Substitutions in a nanobody against a Silvimonas surface-adhesin protein

The target is the surface-adhesin protein E-like domain-containing protein of Silvimonas: MLPLLLATTLFSLDGTNQIDMDSVKRMGNVVTVRMATSGLKLDKDPRIANALSDLELDCTAHKARIVDSFYFDQGYKLVNKTPPHDSKLTPYTDDSVFALVEAKLCDVPALLPAPAPASTK

The starting nanobody, numbered sequentially rather than by an antibody scheme, is: EVQLVESGGGLVQPGGSLRLSCAASGRTFSDYVMAWFRQAPGQEREFVAGIGRRSGTTLYADSVRGRFTNSRDNSKNTLYLQMNSLRAEDTAVYYCAADLFGLGLLSPDEDDYGYWGQGTLVTVSS

This is the structural model for those sequences.
């Protein structure tokens, strides 16, 4: 577990991606959230094993972007980061991680920190 | 991790056609959004085309829309780029890419791709 997430509420999207429920912010149809990813192996930097990424999702347009990312090795030392950049919101497929974020965050009116338990059904 | 190898590059006259292939190995190809990027000498790498994992949804750069067709055959673990009506400005090394760990973002931003081939050269010259 990344040390930066020890004092927050995590929701698992799948086996490798978790979102920080305390980081969720809403502005109109747009939701932002921080996601933790484990088990990474990237060609451009093989030291990278974990990441924290800030995600932006337009719940109406069904488009998303990765705002920035912080990359960590297996020992959770920061080894790289993307600079903040002005990327465009782009479509995602129905089977993407962003579709899971949409399902968790886009149908909940206004307030998110403790939505109805999705795992009990 | 997926390993990607491009092929099909070569020399072609303006107005001609080429079909590029990207063979995937090592991992399940169908888990990834796939894209083509290109880099001309002295230029930044630029997005050409992307395709969703299963949906058939495609995204094209404006400079190639209507001329290039991105497609995939998941049974053969292969991505294709059919390039028609080629122009001198299409001369570049073409790269195949797979998205960050199958997150599923169909993006024109190269930073959203985590796995890359080594490239195949396309030269469009009279």

All structures and binding changes here are computed predictions, not laboratory measurements.

Is Leu105→Pro with Gly114→Ala predicted to gain affinity?

Result: No, predicted affinity falls. In the starting design, the nanobody's CDR3 packs Leu105 against target Ala64 and Phe98, while Gly114 forms a backbone hydrogen bond with target Asp43. The mutant cannot be placed reliably on the target. Both substitutions restrict the backbone, so either might distort the loop. The starting sequence remains the working design.

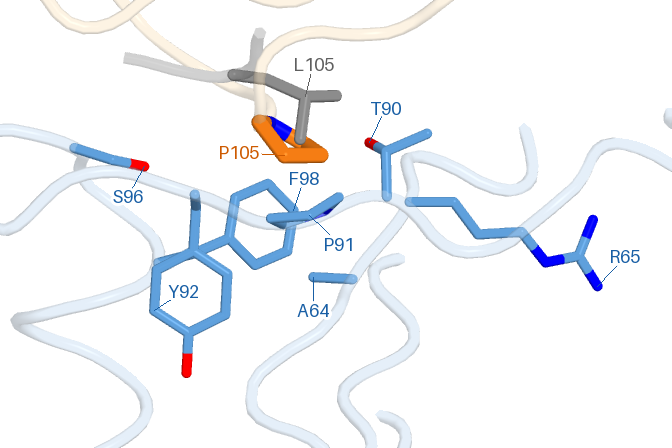
Leu105→Pro near target Ala64 and Phe98, with the old side chain gray, the new one orange and target residues blue. Here and below, any dashes link polar atoms that lie close in one sampled model; the description keeps to bonds found in a majority of the models.

Suppose only mutants predicted to bind better fit the budget. Does Leu100→Lys with Asp109→Gln, both in CDR3, qualify?

Result: It doesn't; predicted binding is about flat. Position 100 trades packing on target Leu42 for a hydrogen bond to Tyr71, and position 109 trades a hydrogen bond to target His85 for packing on Ser87. The exchanges may roughly cancel, and neither is kept.

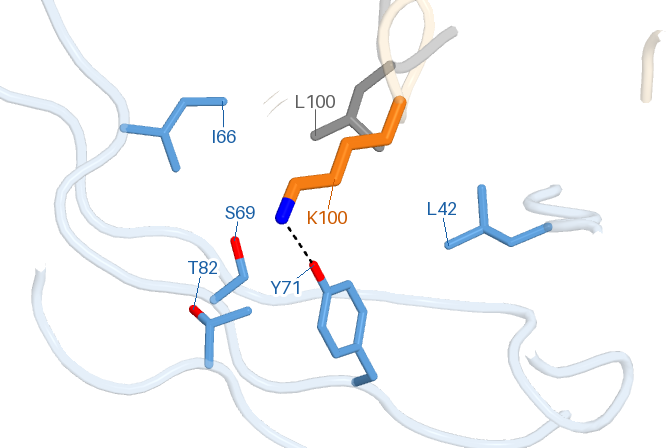
Leu100→Lys near target Leu42 and Tyr71.

Does the CDR3 pair Phe101→Leu and Asp111→Leu weaken modelled binding?

Result: No, it strengthens it. Leu101 keeps the contact with target Leu40 but gives up Leu42. Asp111 only grazed target Lys44, whereas Leu111 rests against Thr82, Pro83 and His85. That patch plausibly suits a nonpolar side chain, although the two effects cannot be separated. Both substitutions enter the working design.

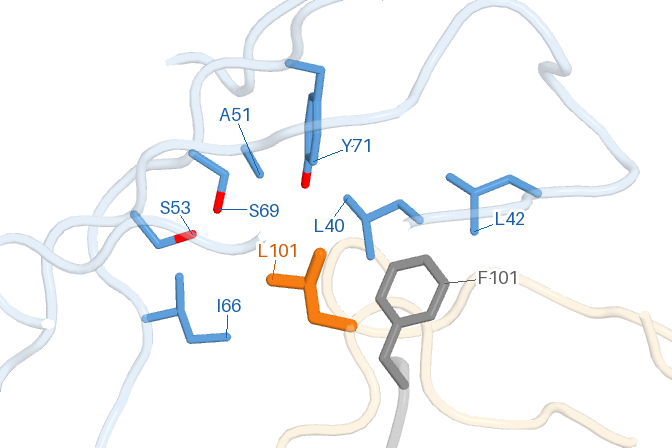
Phe101→Leu near target Leu40 and Leu42.

Is the CDR3 mutant with Leu103→Ile and Leu106→Phe expected to bind worse than the working design?

Result: Yes, it is predicted to be worse. Ile103 retains its contacts with target Met35 and Val97 and adds Ile66 and Phe98. Phe106, however, shifts onto target Thr93, losing both the packing and the backbone hydrogen bond that leucine made with Pro91. That loss may outweigh the added packing. Neither is kept.

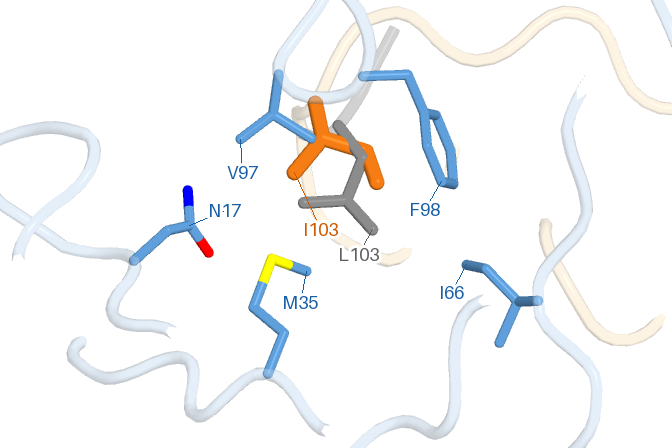
Leu103→Ile near target Met35, Ile66, Val97 and Phe98.

Does Arg53→Met in CDR2, with Pro108→Glu in CDR3, bring a predicted gain in affinity?

Result: Yes, predicted affinity improves. Arg53 formed a salt bridge and a hydrogen bond with target Asp95, while Met53 has no stable contact. Glu108 preserves the packing on target Thr90 and adds a salt bridge to Lys88. The new charge pair may help, and the nanobody's Arg54 still pairs with Asp95, but neither substitution is tested alone. Both are carried forward.

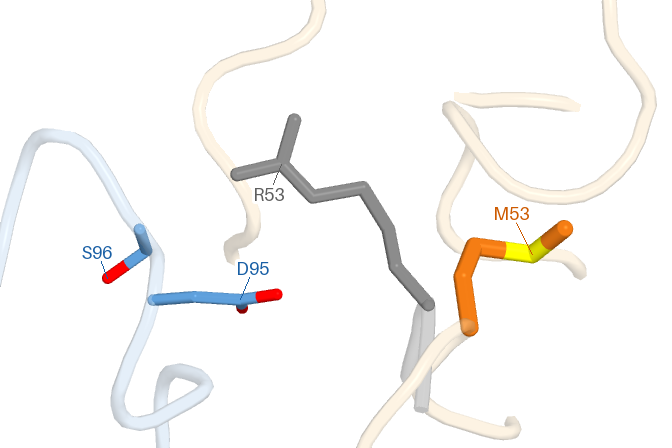
Arg53→Met near target Asp95 and Ser96.

On a budget limited to predicted improvements, does Arg54→Asp in CDR2 with Leu106→Phe qualify?

Result: It doesn't; predicted binding drops sharply. Asp54 loses the remaining salt bridge to target Asp95 and brings a negative charge to a site that had a positive one. This time Phe106 keeps its backbone bonds and packs on target Pro91, Tyr92 and Thr93. The charge reversal therefore looks the likelier cause. Both are discarded.

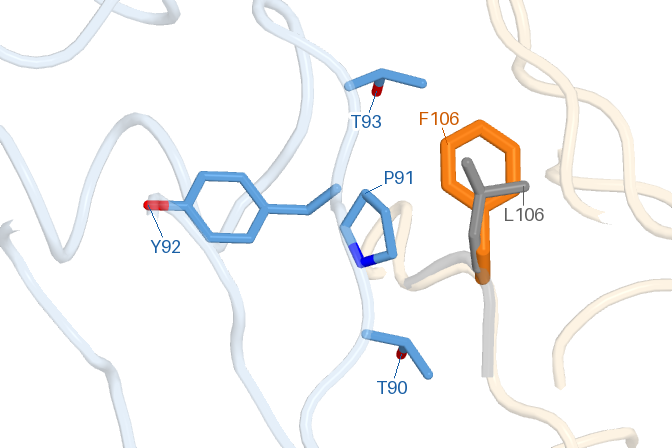
Leu106→Phe near target Thr90, Pro91, Tyr92 and Thr93.

Is Leu59→Gly in CDR2, together with Gly114→Glu, predicted to weaken binding?

Result: Yes, it is. Removing the Leu59 side chain removes its packing on target Thr90 and Pro91. Glu114 makes a backbone hydrogen bond to target Lys44, which glycine only brushed, but the nanobody's Leu100 loses contact with target Tyr71. The lost packing probably costs more than the bond returns, and the working design stays unchanged.

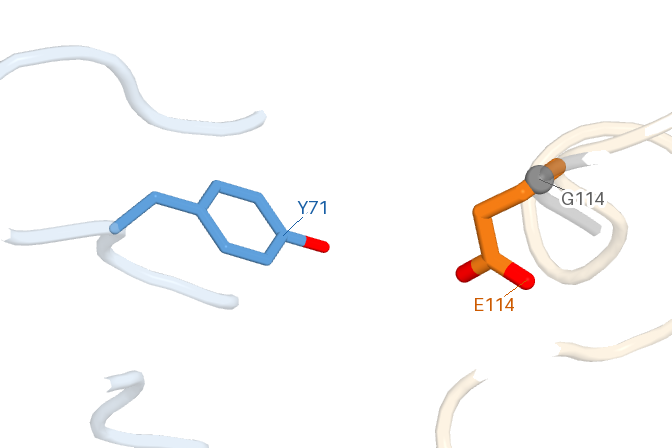
Gly114→Glu, shown with target Tyr71.

Does the mutant carrying Leu105→Asn and Asp109→Tyr bind worse in the model than the working design?

Result: No, it is predicted to be about equivalent. Leu105 touched target Ala64, Arg65, Ile66 and Phe98, of which Asn105 keeps only Phe98. Tyr109 packs on target His85 instead of hydrogen bonding to it. Gains elsewhere may compensate, including a backbone bond from the nanobody's Leu103 to target Phe98. Neither substitution is adopted.

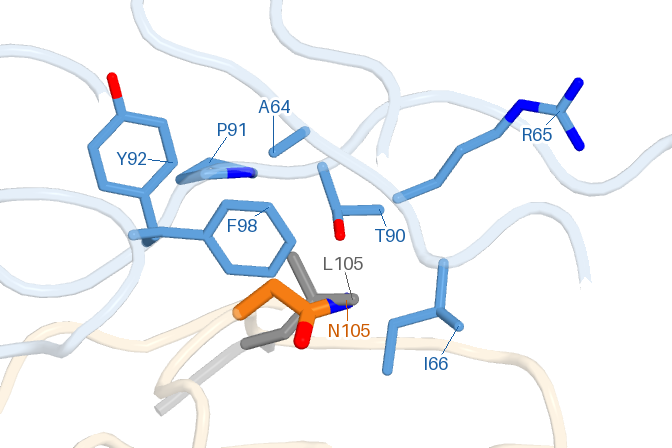
Leu105→Asn near target Ala64, Arg65, Ile66 and Phe98.

Is Tyr115→Glu in CDR3 a gain-of-affinity substitution in the model?

Result: Yes, predicted affinity rises. Tyr115 packed on target Asp43, whereas Glu115 hydrogen bonds to that residue's backbone. The nanobody's Leu103 also gains a backbone bond with target Phe98, though its Val2 loses one to Asp43. The new bonds apparently outweigh both that loss and the closeness of two negative side chains. Glu115 joins the working design.

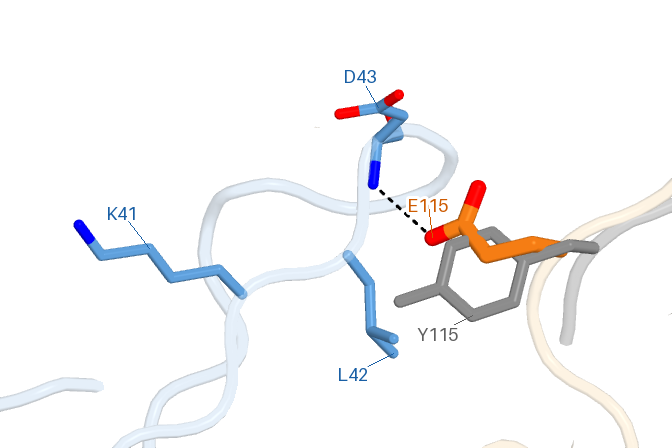
Tyr115→Glu near target Lys41, Leu42 and Asp43.

If only a predicted improvement justifies the expense, does Leu103→Phe qualify?

Result: It doesn't; predicted binding hardly moves. The ring retains packing on target Met35, Val97 and Phe98 and reaches Ile66, but the backbone bond with Phe98 is lost, as is the bond from the nanobody's Glu115 to target Asp43. This hydrophobic site seems to accept extra bulk without rewarding it. Leu103 stays.

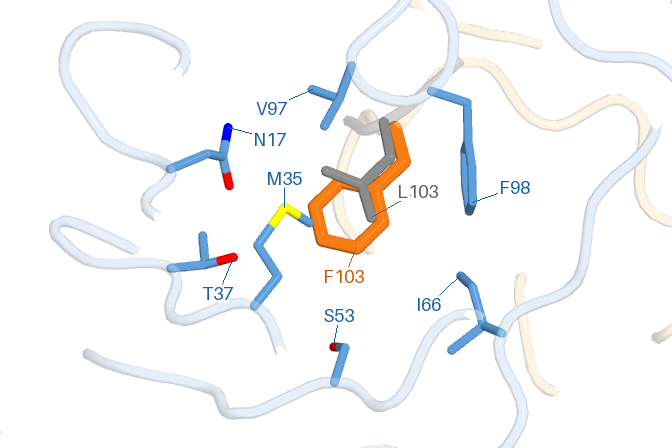
Leu103→Phe near target Met35, Ile66, Val97 and Phe98.

Do Gly104→Phe and Leu105→Val in CDR3 weaken predicted binding?

Result: Yes, severely. Gly104 formed a backbone hydrogen bond with target Thr93, and Leu105 lay against target Ala64, Arg65, Ile66 and Phe98. The mutant has no trustworthy bound structure. Since asparagine was tolerated at 105, crowding at 104 is a reasonable suspect, though the branched valine could also strain the loop. Neither is kept.

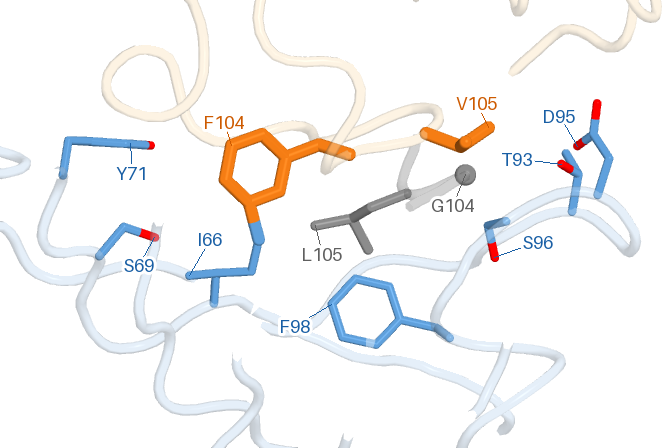
Gly104→Phe and Leu105→Val near target Ile66, Thr93 and Phe98.

Is the Leu111→Tyr, Gly114→Tyr mutant predicted to bind worse than the working design?

Result: Yes, it is worse. Tyr111 touches target Pro83 and His85 just as leucine did, and Tyr114 packs on target Leu42 where glycine skimmed Lys44. However, the nanobody's Leu103 and Glu115 lose their hydrogen bonds to target Phe98 and Asp43, respectively. The larger rings may displace the loop, and both are dropped.

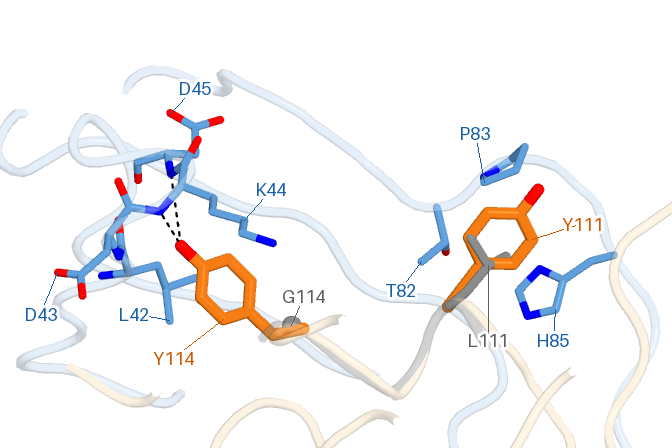
Leu111→Tyr and Gly114→Tyr near target Leu42, Lys44, Pro83 and His85.

Should Gly102→Phe with Leu103→Ile, both in CDR3, be expected to gain affinity?

Result: No, predicted affinity falls steeply. Like the glycine, Phe102 makes only glancing contact with target Val97. Ile103 gains target Ile66 but loses Met35 and the backbone bond with Phe98, while the nanobody's Asp31 gains contacts with target Thr93 and Asp95. These shifts do not explain so large a drop, though lost glycine flexibility might. Neither is retained.

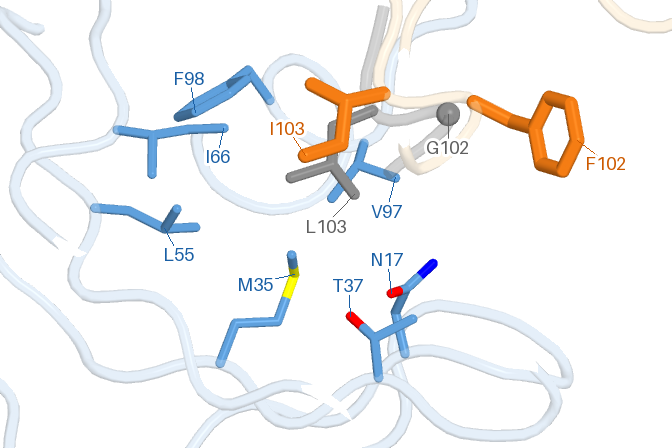
Gly102→Phe and Leu103→Ile near target Met35, Ile66, Val97 and Phe98.

With funds only for predicted gains, does Gly104→Pro with Asp109→Pro qualify?

Result: It doesn't; predicted binding is far worse. Gly104 and Asp109 hydrogen bonded to target Thr93 and His85, respectively, and the mutant has no dependable placement. Proline lacks a backbone NH and restricts loop shape, so either substitution could be responsible. The working design stands.

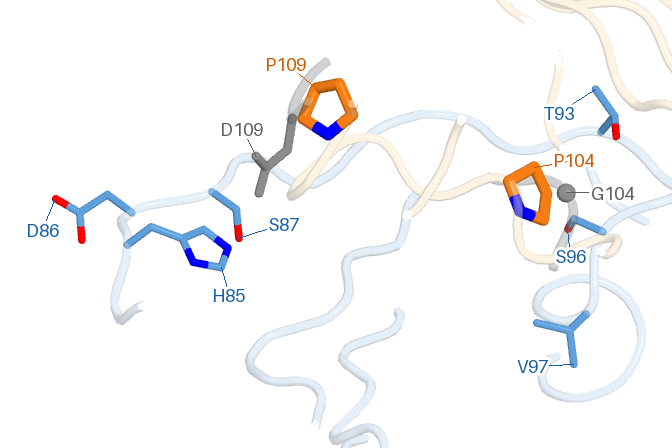
Gly104→Pro and Asp109→Pro near target His85 and Thr93.

Does Asp112→Met in CDR3 weaken binding in the model?

Result: Yes, predicted binding is greatly weakened. Both side chains pack on target Ile66, which might seem to favor methionine. Yet the nanobody's Leu103 loses both backbone bonds, to target Val97 and Phe98, and its Leu100 leaves target Tyr71. These indirect losses suggest that Asp112 helps hold the loop in shape. It stays.

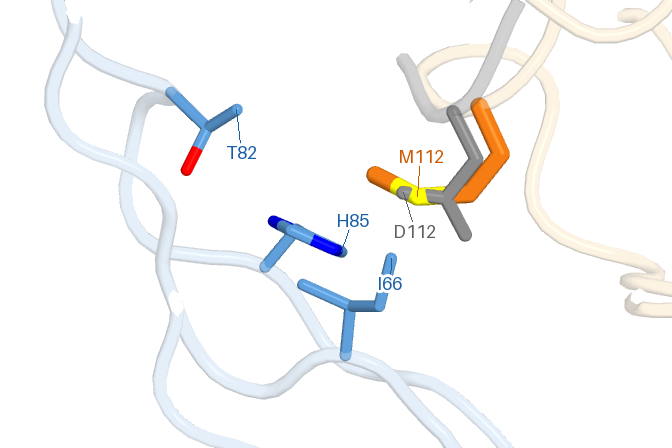
Asp112→Met near target Ile66, Thr82 and His85.

Is the mutant with Thr57→Ser in CDR2 and Leu106→Ala a worse predicted binder than the working design?

Result: Yes, much worse. Thr57 had no lasting target contact, whereas Leu106 packed on target Pro91 and made backbone bonds to Thr90 and Pro91. No convincing complex emerges for the mutant. Shortening Leu106 is the likelier cause, although it is not tested alone. Both are discarded.

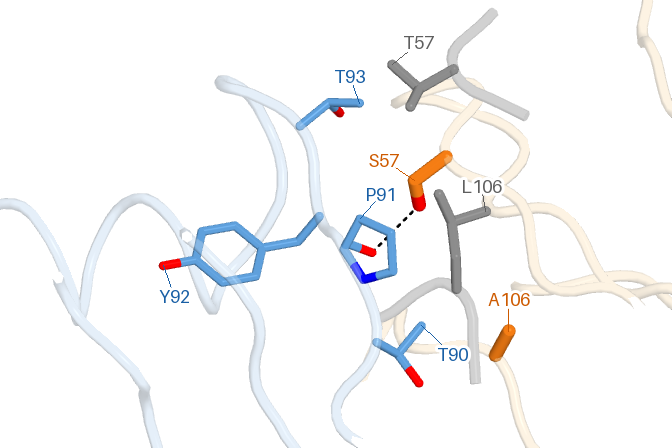
Thr57→Ser and Leu106→Ala near target Thr90, Pro91, Tyr92 and Thr93.

Does Leu100→Lys with Asp112→Ala give a predicted gain in affinity?

Result: No, predicted affinity is far lower. Lys100 packs on target Leu42 and Tyr71 as leucine did. Ala112 no longer reaches target Ile66, and the nanobody's Leu103 loses its backbone bond with target Phe98. Lys100 was tolerated in an earlier pair, so suspicion falls again on the loss of Asp112. Neither is kept.

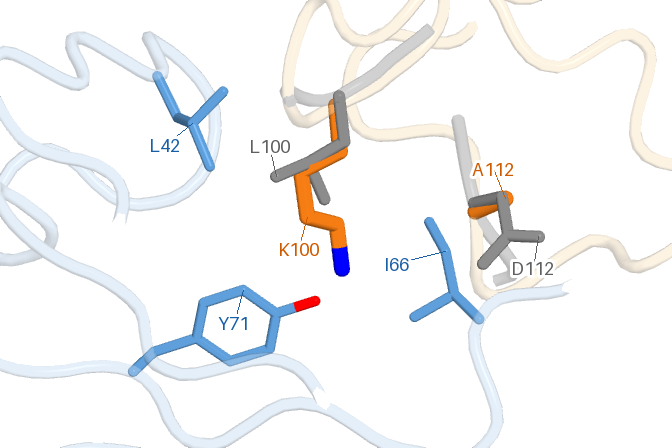
Leu100→Lys and Asp112→Ala near target Leu42, Ile66 and Tyr71.

The best design overall carries Arg53→Met, Phe101→Leu, Pro108→Glu, Asp111→Leu and Tyr115→Glu. It has a confidently modelled interface and is predicted to bind far better than the start: EVQLVESGGGLVQPGGSLRLSCAASGRTFSDYVMAWFRQAPGQEREFVAGIGMRSGTTLYADSVRGRFTNSRDNSKNTLYLQMNSLRAEDTAVYYCAADLLGLGLLSEDELDYGEWGQGTLVTVSS

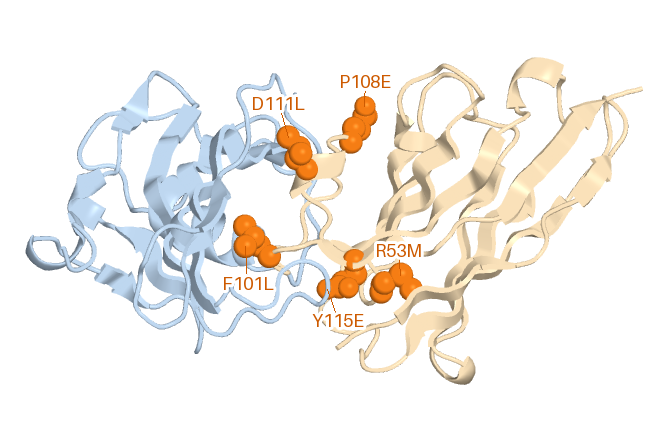
The final complex, with the target pale blue, the nanobody pale orange and the side chains that differ from the start as orange spheres.

The predictions favor an interface carried mainly by CDR3, with leucine-sized nonpolar side chains. Nanobody positions 100 and 101 cover target Leu40, Leu42 and Tyr71; 103 and 105 cover Met35, Ile66, Val97 and Phe98; 106, helped by 59 in CDR2, covers Pro91; and 111 covers Pro83 and His85. Positions 100, 103 and 105 show some tolerance for other side chains. The favored polar residues are Arg54 opposite target Asp95, Glu108 opposite Lys88, and Glu115 bonding to the backbone of Asp43.

The predictions also favor preserving the shape of CDR3, with Asp112 in place and the backbone bonds from 103, 104 and 106 intact. They argue against an acid at 54, trimming Leu59 or Leu106, new prolines in the loop, and replacing the glycines at 102, 104 or 114, though these warnings all come from paired substitutions. Added packing alone is a poor guide, especially when it costs hydrogen bonds to the target's backbone.